Researcher: The target is a deazaflavin-dependent nitroreductase from Chloroflexota, perhaps one domain of it, and the binder is a nanobody, numbered sequentially along its chain.
Target sequence: MWFNTITIWLLHSPLHGMFSGNTMVVSFTGRKSGKTYRVPVGYLRVGVTLLTVSFKRRTWWRNLRGGAPVTLRLQGKDVTAQAEVVEDEQGVVEGLKDFIGENPQARRIFGVRLGADGQLESESLQRAARDRVIVHTTMK
Starting nanobody: QVQLQESGGGLVQPGGSLRLSCAASGTILGKYAAGWYRQAPGKERELVASILRYGSTNYAESVEGRFTISRDNVKNTLYLQMNSLKPEDTAMYYCRDKTTGSWGQGTQVTVSS

Predicted complex (target, then binder):
């Protein structure tokens, strides 16, 4: 809890370069509360679209279902963007592959095993996808 | 840079249908994602529909069930099938490559009797 507050503060400070790697802060308005929420998340950048993996059991991404405007604190700058959520299993499978391809350590984080041929094992990949969503944020 | 050219807009009566096309050149359209947006006079541009490279789609609530986004990777073309059109669908419609950030110039859709 307080750790997230300090992380958000550092990302908005002159020292942002120390923490801006693959982490950003997503700011959005809660649909029921009307309050602003700030969530630090990892991302994979694909041009003007950033992908974030989240467990389905987390609640923050549900505010973005159906599309929502967000502000990103990204590499020391505030950027306006549109968020969308990918919930279908195949779309999530492909997003997980992209993360693992960019960062092989993510395989273990997602619980995805290697098969005997050295490729990602299909069953563990599909199981990982069923528990997760991918949030897309596309810069305006 | 990808270059995008929309077509298929026009004047149609309420309840009618139109099919918008977005032809891309220079590179593969929306390697990760592509979408249709619209802008009515005096309003901000809004997302209408998006499609990801593996076929996942999202729709604005106002168009779900009436509009269908699709793509033809052989023709490098994005489509928007618009059925049961209403006057509130009147807007300039834009194609966007959500990977490169490129926009088309837009095609006007007018729903009026």
Everything said here about structure and binding is a computed prediction, not a measurement.

Researcher: Start with Tyr32Gln in CDR1. What does the tyrosine do beforehand?

Modeller: Tyr32 lies against the target's Val46, Leu51 and Asp98, and also hydrogen-bonds to Asp98. With glutamine there, the mutant comes out level with the parent sequence in the prediction, so Tyr32 stays. Gln32 still touches Val46 and keeps the hydrogen bond to Asp98, but loses Leu51. Probably its polar side chain makes up for some of what the ring gave.

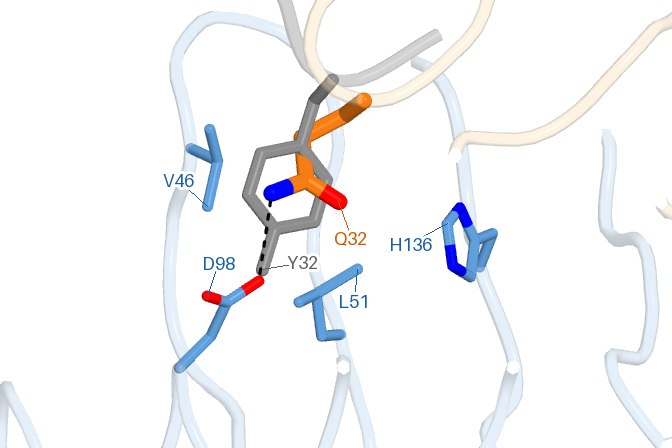
Tyr32Gln in close-up, with the target's Val46, Leu51, Asp98 and His136. Dashes in these pictures mark polar contacts in a single prediction; only those that persist from model to model count as bonds in the text.

Researcher: Next, Leu52Asn in CDR2. Leu52 sits on the target's Val86 and His136, both on strands. What does asparagine do there?

Modeller: It is predicted to weaken binding, so leucine stays. The model no longer settles on a reliable placement, which leaves no new contacts to read. A likely reason is that asparagine is polar, and so a poorer partner than leucine for a nonpolar residue like Val86.

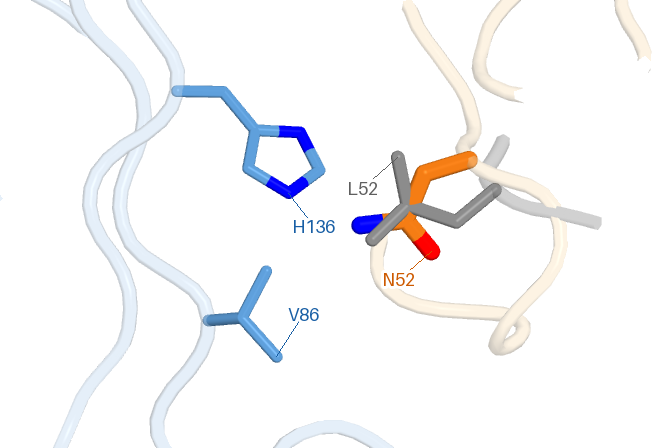
Leu52Asn in close-up, with the target's Val86 and His136.

Researcher: And Thr99Gln in CDR3?

Modeller: Thr99 holds the target's Val48 through a hydrogen bond between the two backbones. The mutant is about as likely to bind as the parent sequence, by the model, and is not carried forward. Gln99 keeps that backbone bond and adds contact with Val46. Around it, Tyr32 trades its packing on Asp98 for Thr49, the binder's Glu44 forms a salt bridge with the target's Lys140, and Leu47 reaches Gln82. These extra contacts bring no predicted gain, and they don't show why.

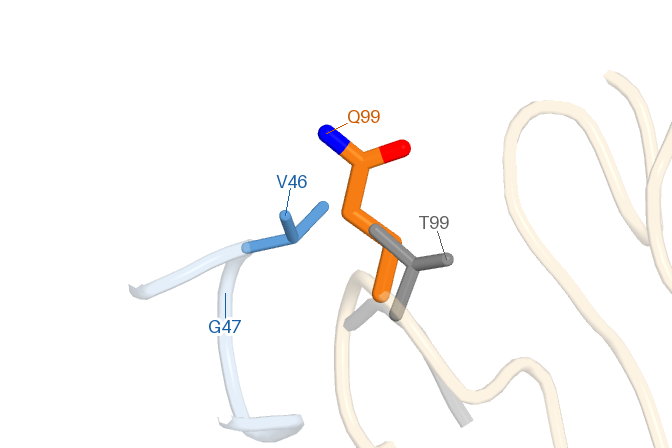
Thr99Gln in close-up, with the target's Val46 and Gly47.

Researcher: Now a double mutant, Tyr32Asn with Asn58Val. Tyr32 has the contacts you described. What about Asn58?

Modeller: Asn58, in CDR2, hydrogen-bonds to the target's Glu84. Together the two swaps are predicted to destabilize the complex severely, and neither is kept. No dependable arrangement emerges for either new residue. The pair removes an aromatic ring and a polar side chain at once, which may be too much to lose, but the result can't be pinned on one swap.

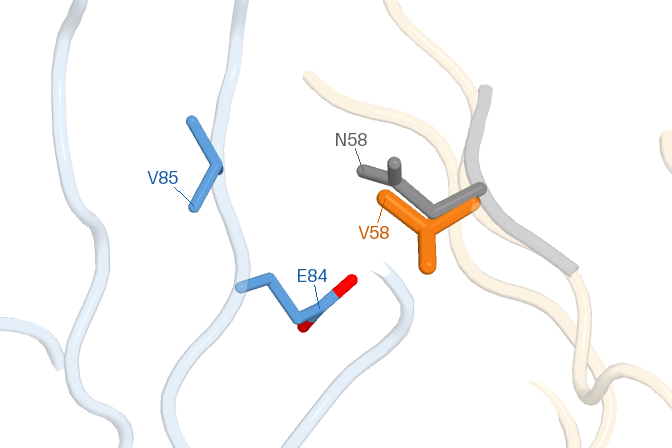
Asn58Val, with the mutant laid onto the earlier design's pose, beside the target's Glu84 and Val85.

Researcher: Back to position 52, with Leu52Phe. The leucine still rests on Val86 and His136?

Modeller: Yes. With phenylalanine, the mutant is predicted to strengthen binding by a large margin, and it becomes the new parent sequence. Phe52 keeps both contacts and adds Glu84, while Asn58 gains a hydrogen bond to the backbone of the target's Val85. The larger aromatic side chain probably covers more of this patch than leucine could.

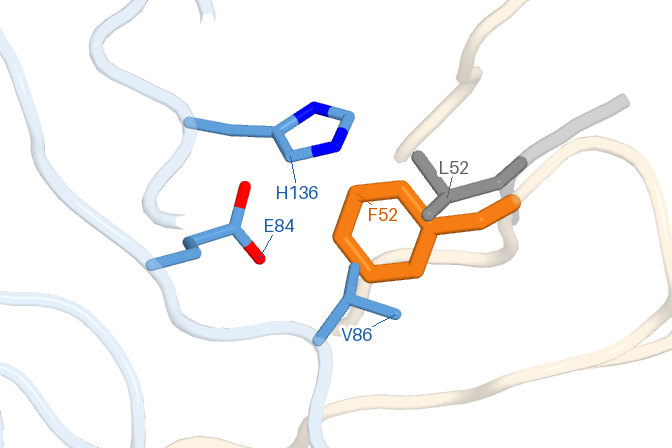
Leu52Phe in close-up, with the target's Glu84, Val86 and His136.

Researcher: With Phe52 in place, take Ser50His, also in CDR2.

Modeller: Ser50 is a small residue that hydrogen-bonds to the target's Glu84. The histidine mutant is far less likely to bind, by the model, so serine remains. The predicted interface loses its definition, and His50 has no contacts that can be trusted. Histidine is much bulkier than serine, so crowding is a plausible cause.

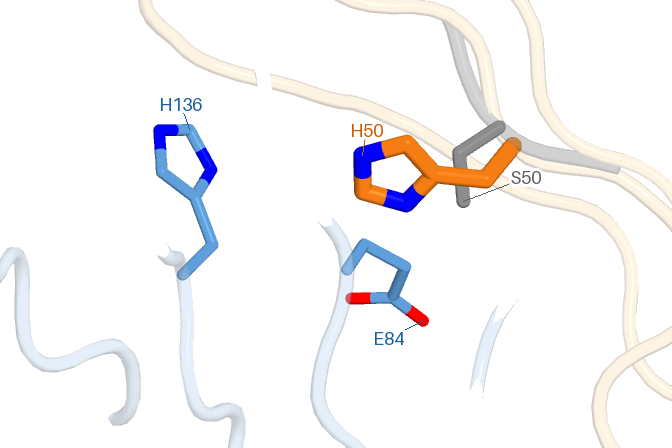
Ser50His in close-up, with the target's Glu84 and His136.

Researcher: What about a smaller change at that position, Ser50Asn, paired with Asn58Ser?

Modeller: Ser50 has its bond to Glu84, and Asn58 now has its bond to the backbone of Val85. The double mutant falls far behind the parent sequence in the prediction, and both swaps are dropped. Again the model can't place the interface with confidence. Asparagine is still larger than serine, so crowding at 50 may contribute, though the pair doesn't separate that from the loss of Asn58.

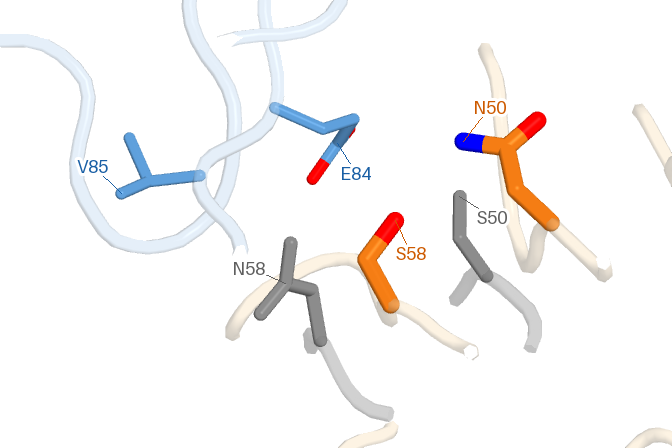
Ser50Asn and Asn58Ser in close-up, with the target's Glu84 and Val85.

Researcher: Gly101Thr, in CDR3. Does the glycine touch much?

Modeller: Only the edge of the target's Val48. Threonine there is predicted to diminish binding, a plain loss, and the glycine is kept. Thr101 makes the same slight contact with Val48, so the contacts don't explain the drop. One possibility is that the loop needs glycine's flexibility.

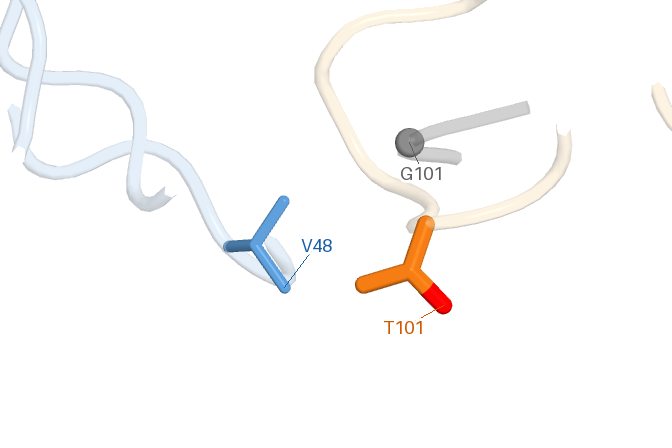
Gly101Thr in close-up, with the target's Val48.

Researcher: Ser56Arg looks interesting, since Ser56 in CDR2 hydrogen-bonds to the target's Asp88, an acidic loop residue. Does a positive charge help?

Modeller: The mutant is predicted to weaken binding greatly, and Ser56 stays. Yet Arg56 does form a salt bridge with Asp88 and lies against it. Opposite charges meet as one would hope, so the listed contacts don't account for the loss. A new salt bridge is evidently no guarantee of a better prediction.

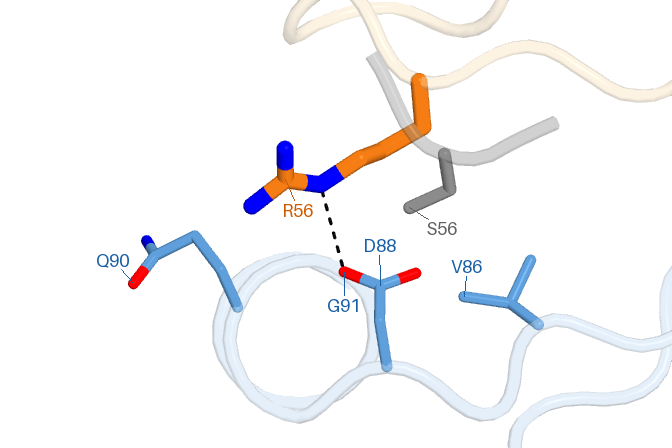
Ser56Arg in close-up, with the target's Val86, Asp88, Gln90 and Gly91.

Researcher: Then Tyr54Leu together with Thr99Asp. What are the old residues doing?

Modeller: Tyr54, in CDR2, packs against the target's Glu94 on a helix. Thr99 has its backbone bond to Val48. This double mutant is predicted to destabilize the complex by a wide margin, so neither swap is adopted. Leu54 touches Gln90 as well as Glu94, and Asp99 keeps the backbone bond while resting on Val46. Asn58 loses its bond to the backbone of Val85. A charged aspartate against nonpolar Val46 is a likely handicap, but the leucine's share is unknown.

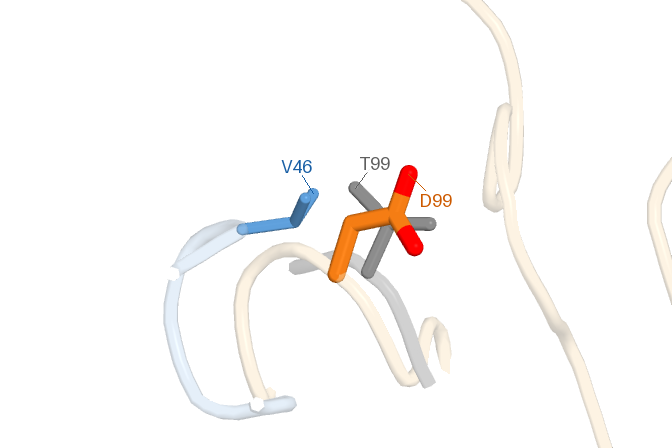
Thr99Asp in close-up, with the target's Val46.

Researcher: Try position 54 alone, then: Tyr54Ala. That takes away the whole ring resting on Glu94.

Modeller: It does, and the mutant is predicted to boost binding, a plain gain. Ala54 enters the parent sequence. It touches Gln90 instead of Glu94. The contact list hardly grows, so the benefit may come from shedding a bulky side chain that the interface doesn't need.

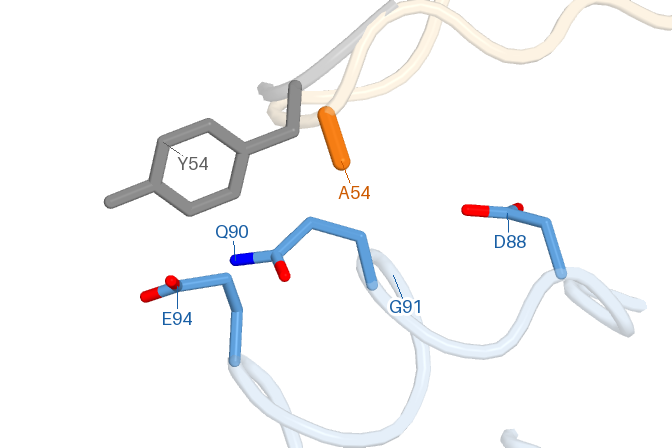
Tyr54Ala in close-up, with the target's Asp88, Gln90, Gly91 and Glu94.

Researcher: From there, Tyr32Phe with Thr99Ser. What does each old residue hold at this stage?

Modeller: Tyr32 packs on Val46 and Leu51, and Thr99 has its backbone bond to Val48. The pair comes out clearly ahead in the prediction, and both swaps are carried forward. Phe32 touches Val46, Thr49, Leu51 and His136, while Ser99 simply keeps the bond to Val48. The new contacts are all at Phe32, whose ring lacks tyrosine's polar hydroxyl and so should suit Val46 and Leu51. Still, the two swaps are not tested apart.

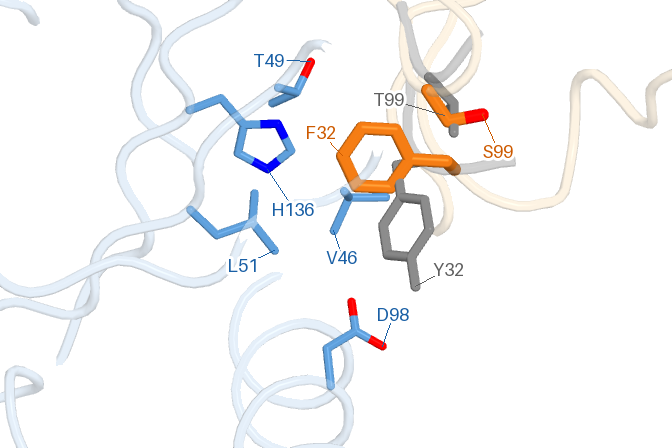
Tyr32Phe and Thr99Ser in close-up, with the target's Val46, Thr49, Leu51, Asp98 and His136.

Researcher: Asn58Met next. Asn58 is hydrogen-bonded to Glu84 in this parent sequence?

Modeller: It is. The methionine mutant is predicted to bind about as well as the parent sequence, which keeps its asparagine. Met58 packs on the target's Gly66 and Glu84, and Leu47 lets go of Gln82. Methionine can't replace the side chain's hydrogen bond, but its longer, nonpolar chain may compensate through packing.

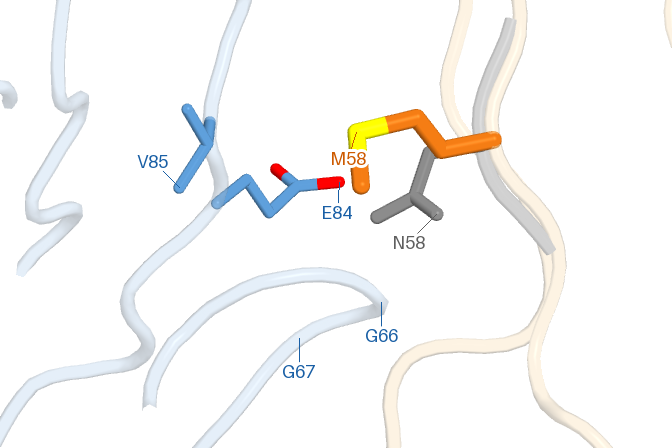
Asn58Met in close-up, with the target's Gly66, Gly67, Glu84 and Val85.

Researcher: Phe52Tyr adds just one hydroxyl to the ring that packs on Glu84, Val86 and His136. Is that tolerated?

Modeller: Not by the model: the mutant is far less likely to bind, and Phe52 stays. The nanobody is placed differently on the target. Tyr52 now hydrogen-bonds to Asp98 and to the backbone of Lys97, and packs on Asp98, Gly101 and Glu102, all on the target. The polar hydroxyl probably sits poorly in the original nonpolar surroundings.

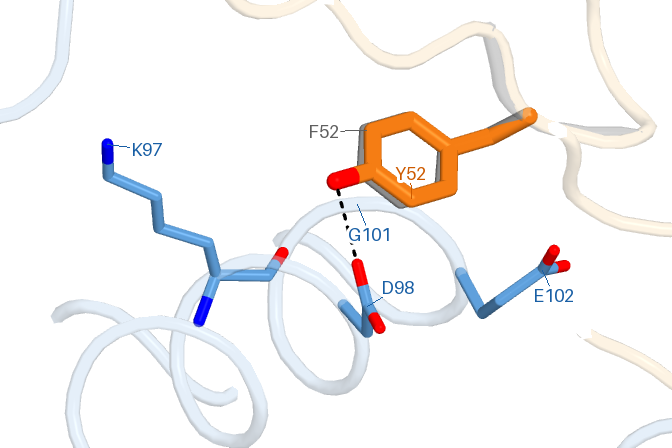
Phe52Tyr, with the old binder laid onto the new pose, beside the target's Lys97, Asp98, Gly101 and Glu102.

Researcher: Ser56Pro with Thr100Arg?

Modeller: Ser56 hydrogen-bonds to Asp88, while Thr100, in CDR3, only grazes Val48. The double mutant is predicted to weaken binding severely, and both original residues remain. Neither new side chain has a position the model trusts. Proline's side chain can't hydrogen-bond to Asp88, which may matter, but the effect of Arg100 can't be separated out.

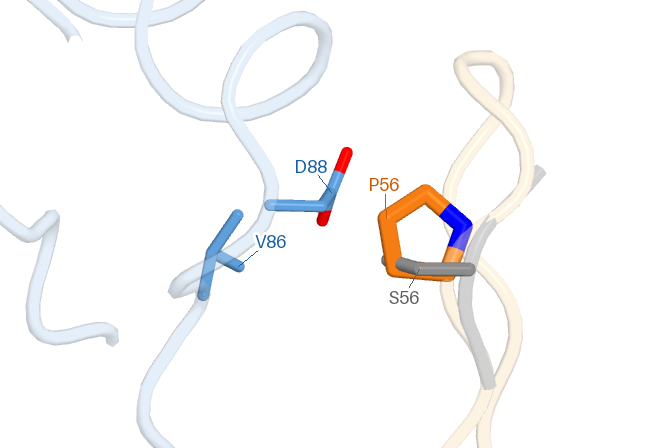
Ser56Pro, with the mutant laid onto the earlier design's pose, beside the target's Val86 and Asp88.

Researcher: Now Phe52Leu and Lys98Leu together. I know Phe52's contacts; what does Lys98 contribute?

Modeller: Lys98, in CDR3, forms a salt bridge with the target's Glu84, packs on Thr138, and hydrogen-bonds to Thr49 through its own backbone. Losing both residues is predicted to diminish binding drastically, so both stay. The pose shifts. Leu52 reaches only His136, and Leu98 packs on Val48 and Thr138, with a backbone-to-backbone bond to Val48. Asn58 packs on Glu84, but Phe32 loses Thr49, Leu51 and His136. An uncharged leucine can't pair with Glu84, a probable part of the cost alongside the smaller residue at 52.

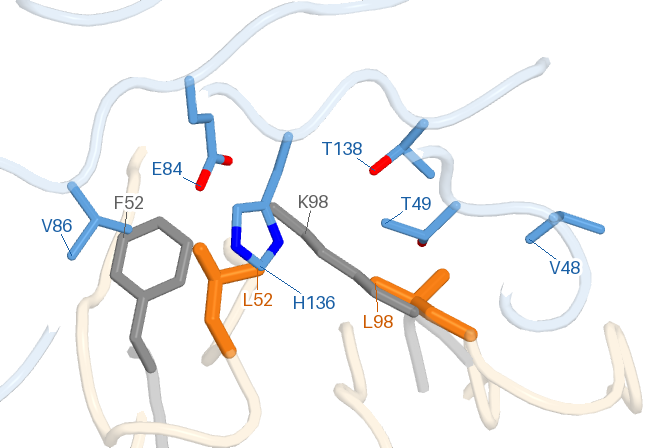
Phe52Leu and Lys98Leu in close-up, with the target's Val48, Thr49, Glu84, Val86, His136 and Thr138.

Researcher: Phe52Arg with Ser99Tyr: a charge at 52, and a ring where Ser99 has its backbone bond to Val48.

Modeller: That double mutant comes out far behind in the prediction, and neither swap is taken up. Arg52 stays on Val86 and forms a salt bridge with Asp88, but gives up Glu84 and His136. Tyr99 adds Val46 and Gly47 and keeps the backbone bond. Meanwhile Ala54 loses Gln90 and Ser56 loses its bond to Asp88. Charge is probably a poor substitute for an aromatic ring at 52, though Tyr99 may also play a part.

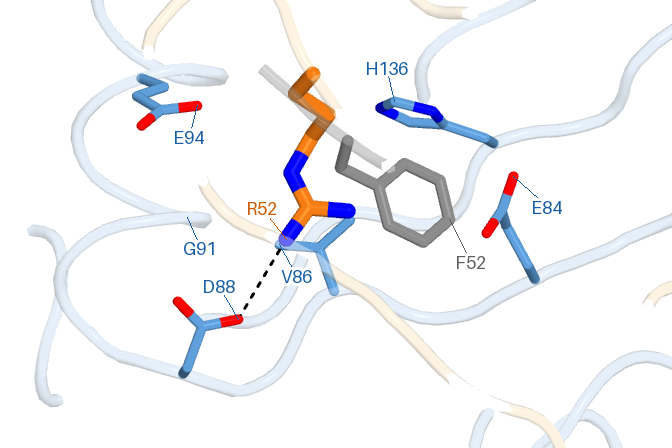
Phe52Arg in close-up, with the target's Glu84, Val86, Asp88, Gly91, Glu94 and His136.

Researcher: And Phe52Ser with Arg53Ser? Arg53 is the neighbour in CDR2 that forms a salt bridge with the target's Asp98.

Modeller: The pair is predicted to destabilize the complex greatly, so Phe52 and Arg53 both remain. The model finds no firm placement. Serine is small and uncharged, so it can supply neither the ring's packing nor the salt bridge, though the two losses aren't separated.

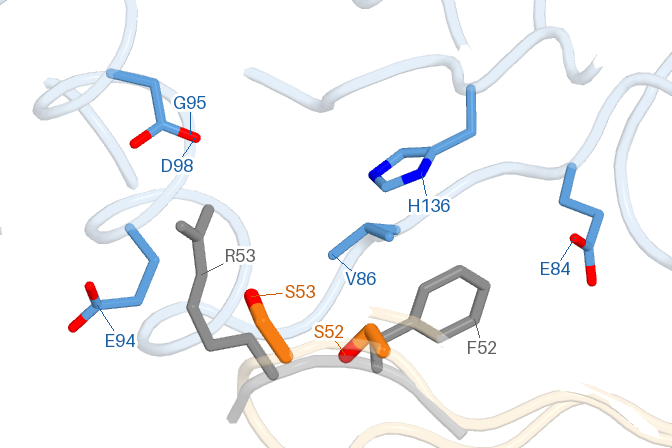
Phe52Ser and Arg53Ser, with the mutant laid onto the earlier design's pose, beside the target's Glu84, Val86, Glu94, Gly95, Asp98 and His136.

Researcher: Where does that leave the parent sequence?

Modeller: The best design carries four swaps, Tyr32Phe, Leu52Phe, Tyr54Ala and Thr99Ser, and is predicted to bind far better than the starting nanobody.
Final nanobody: QVQLQESGGGLVQPGGSLRLSCAASGTILGKFAAGWYRQAPGKERELVASIFRAGSTNYAESVEGRFTISRDNVKNTLYLQMNSLKPEDTAMYYCRDKSTGSWGQGTQVTVSS

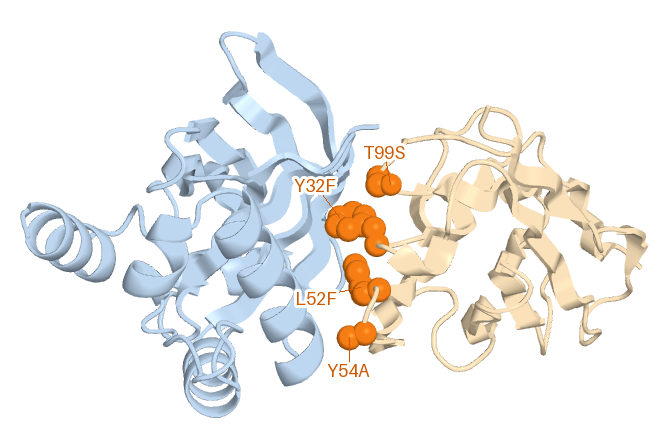
The whole final complex, with the target in pale blue, the binder in pale orange, and the side chains that differ from the start as orange spheres.

Researcher: So what does this target want from a binder?

Modeller: Above all, the predictions favor phenylalanine at 52, against Glu84, Val86 and His136. Leucine is far behind it, and asparagine trails leucine; tyrosine fails alone, and arginine and serine fail in pairs. At 32 they favor phenylalanine on Val46, Thr49, Leu51 and His136, with the caveat that it arrived alongside Ser99.

Around that nonpolar core, charge and size need care. Lys98 pairs with Glu84 and Arg53 with Asp98, and both look worth keeping, though each was replaced only in a pair. Small residues are favored at 50, 54 and 56: serine near Glu84, alanine beside Gln90, and serine by Asp88. An added salt bridge at 56 doesn't help.

Position 58 accepts asparagine or methionine. Position 99 works mainly through its backbone, so threonine, glutamine and serine all seem usable, while aspartate is doubtful. Gly101 is best left alone. Leu47, on Gln82 and Glu84, and Arg96, bonded to the backbone of Met139, also belong to the predicted interface, but no swap tests them.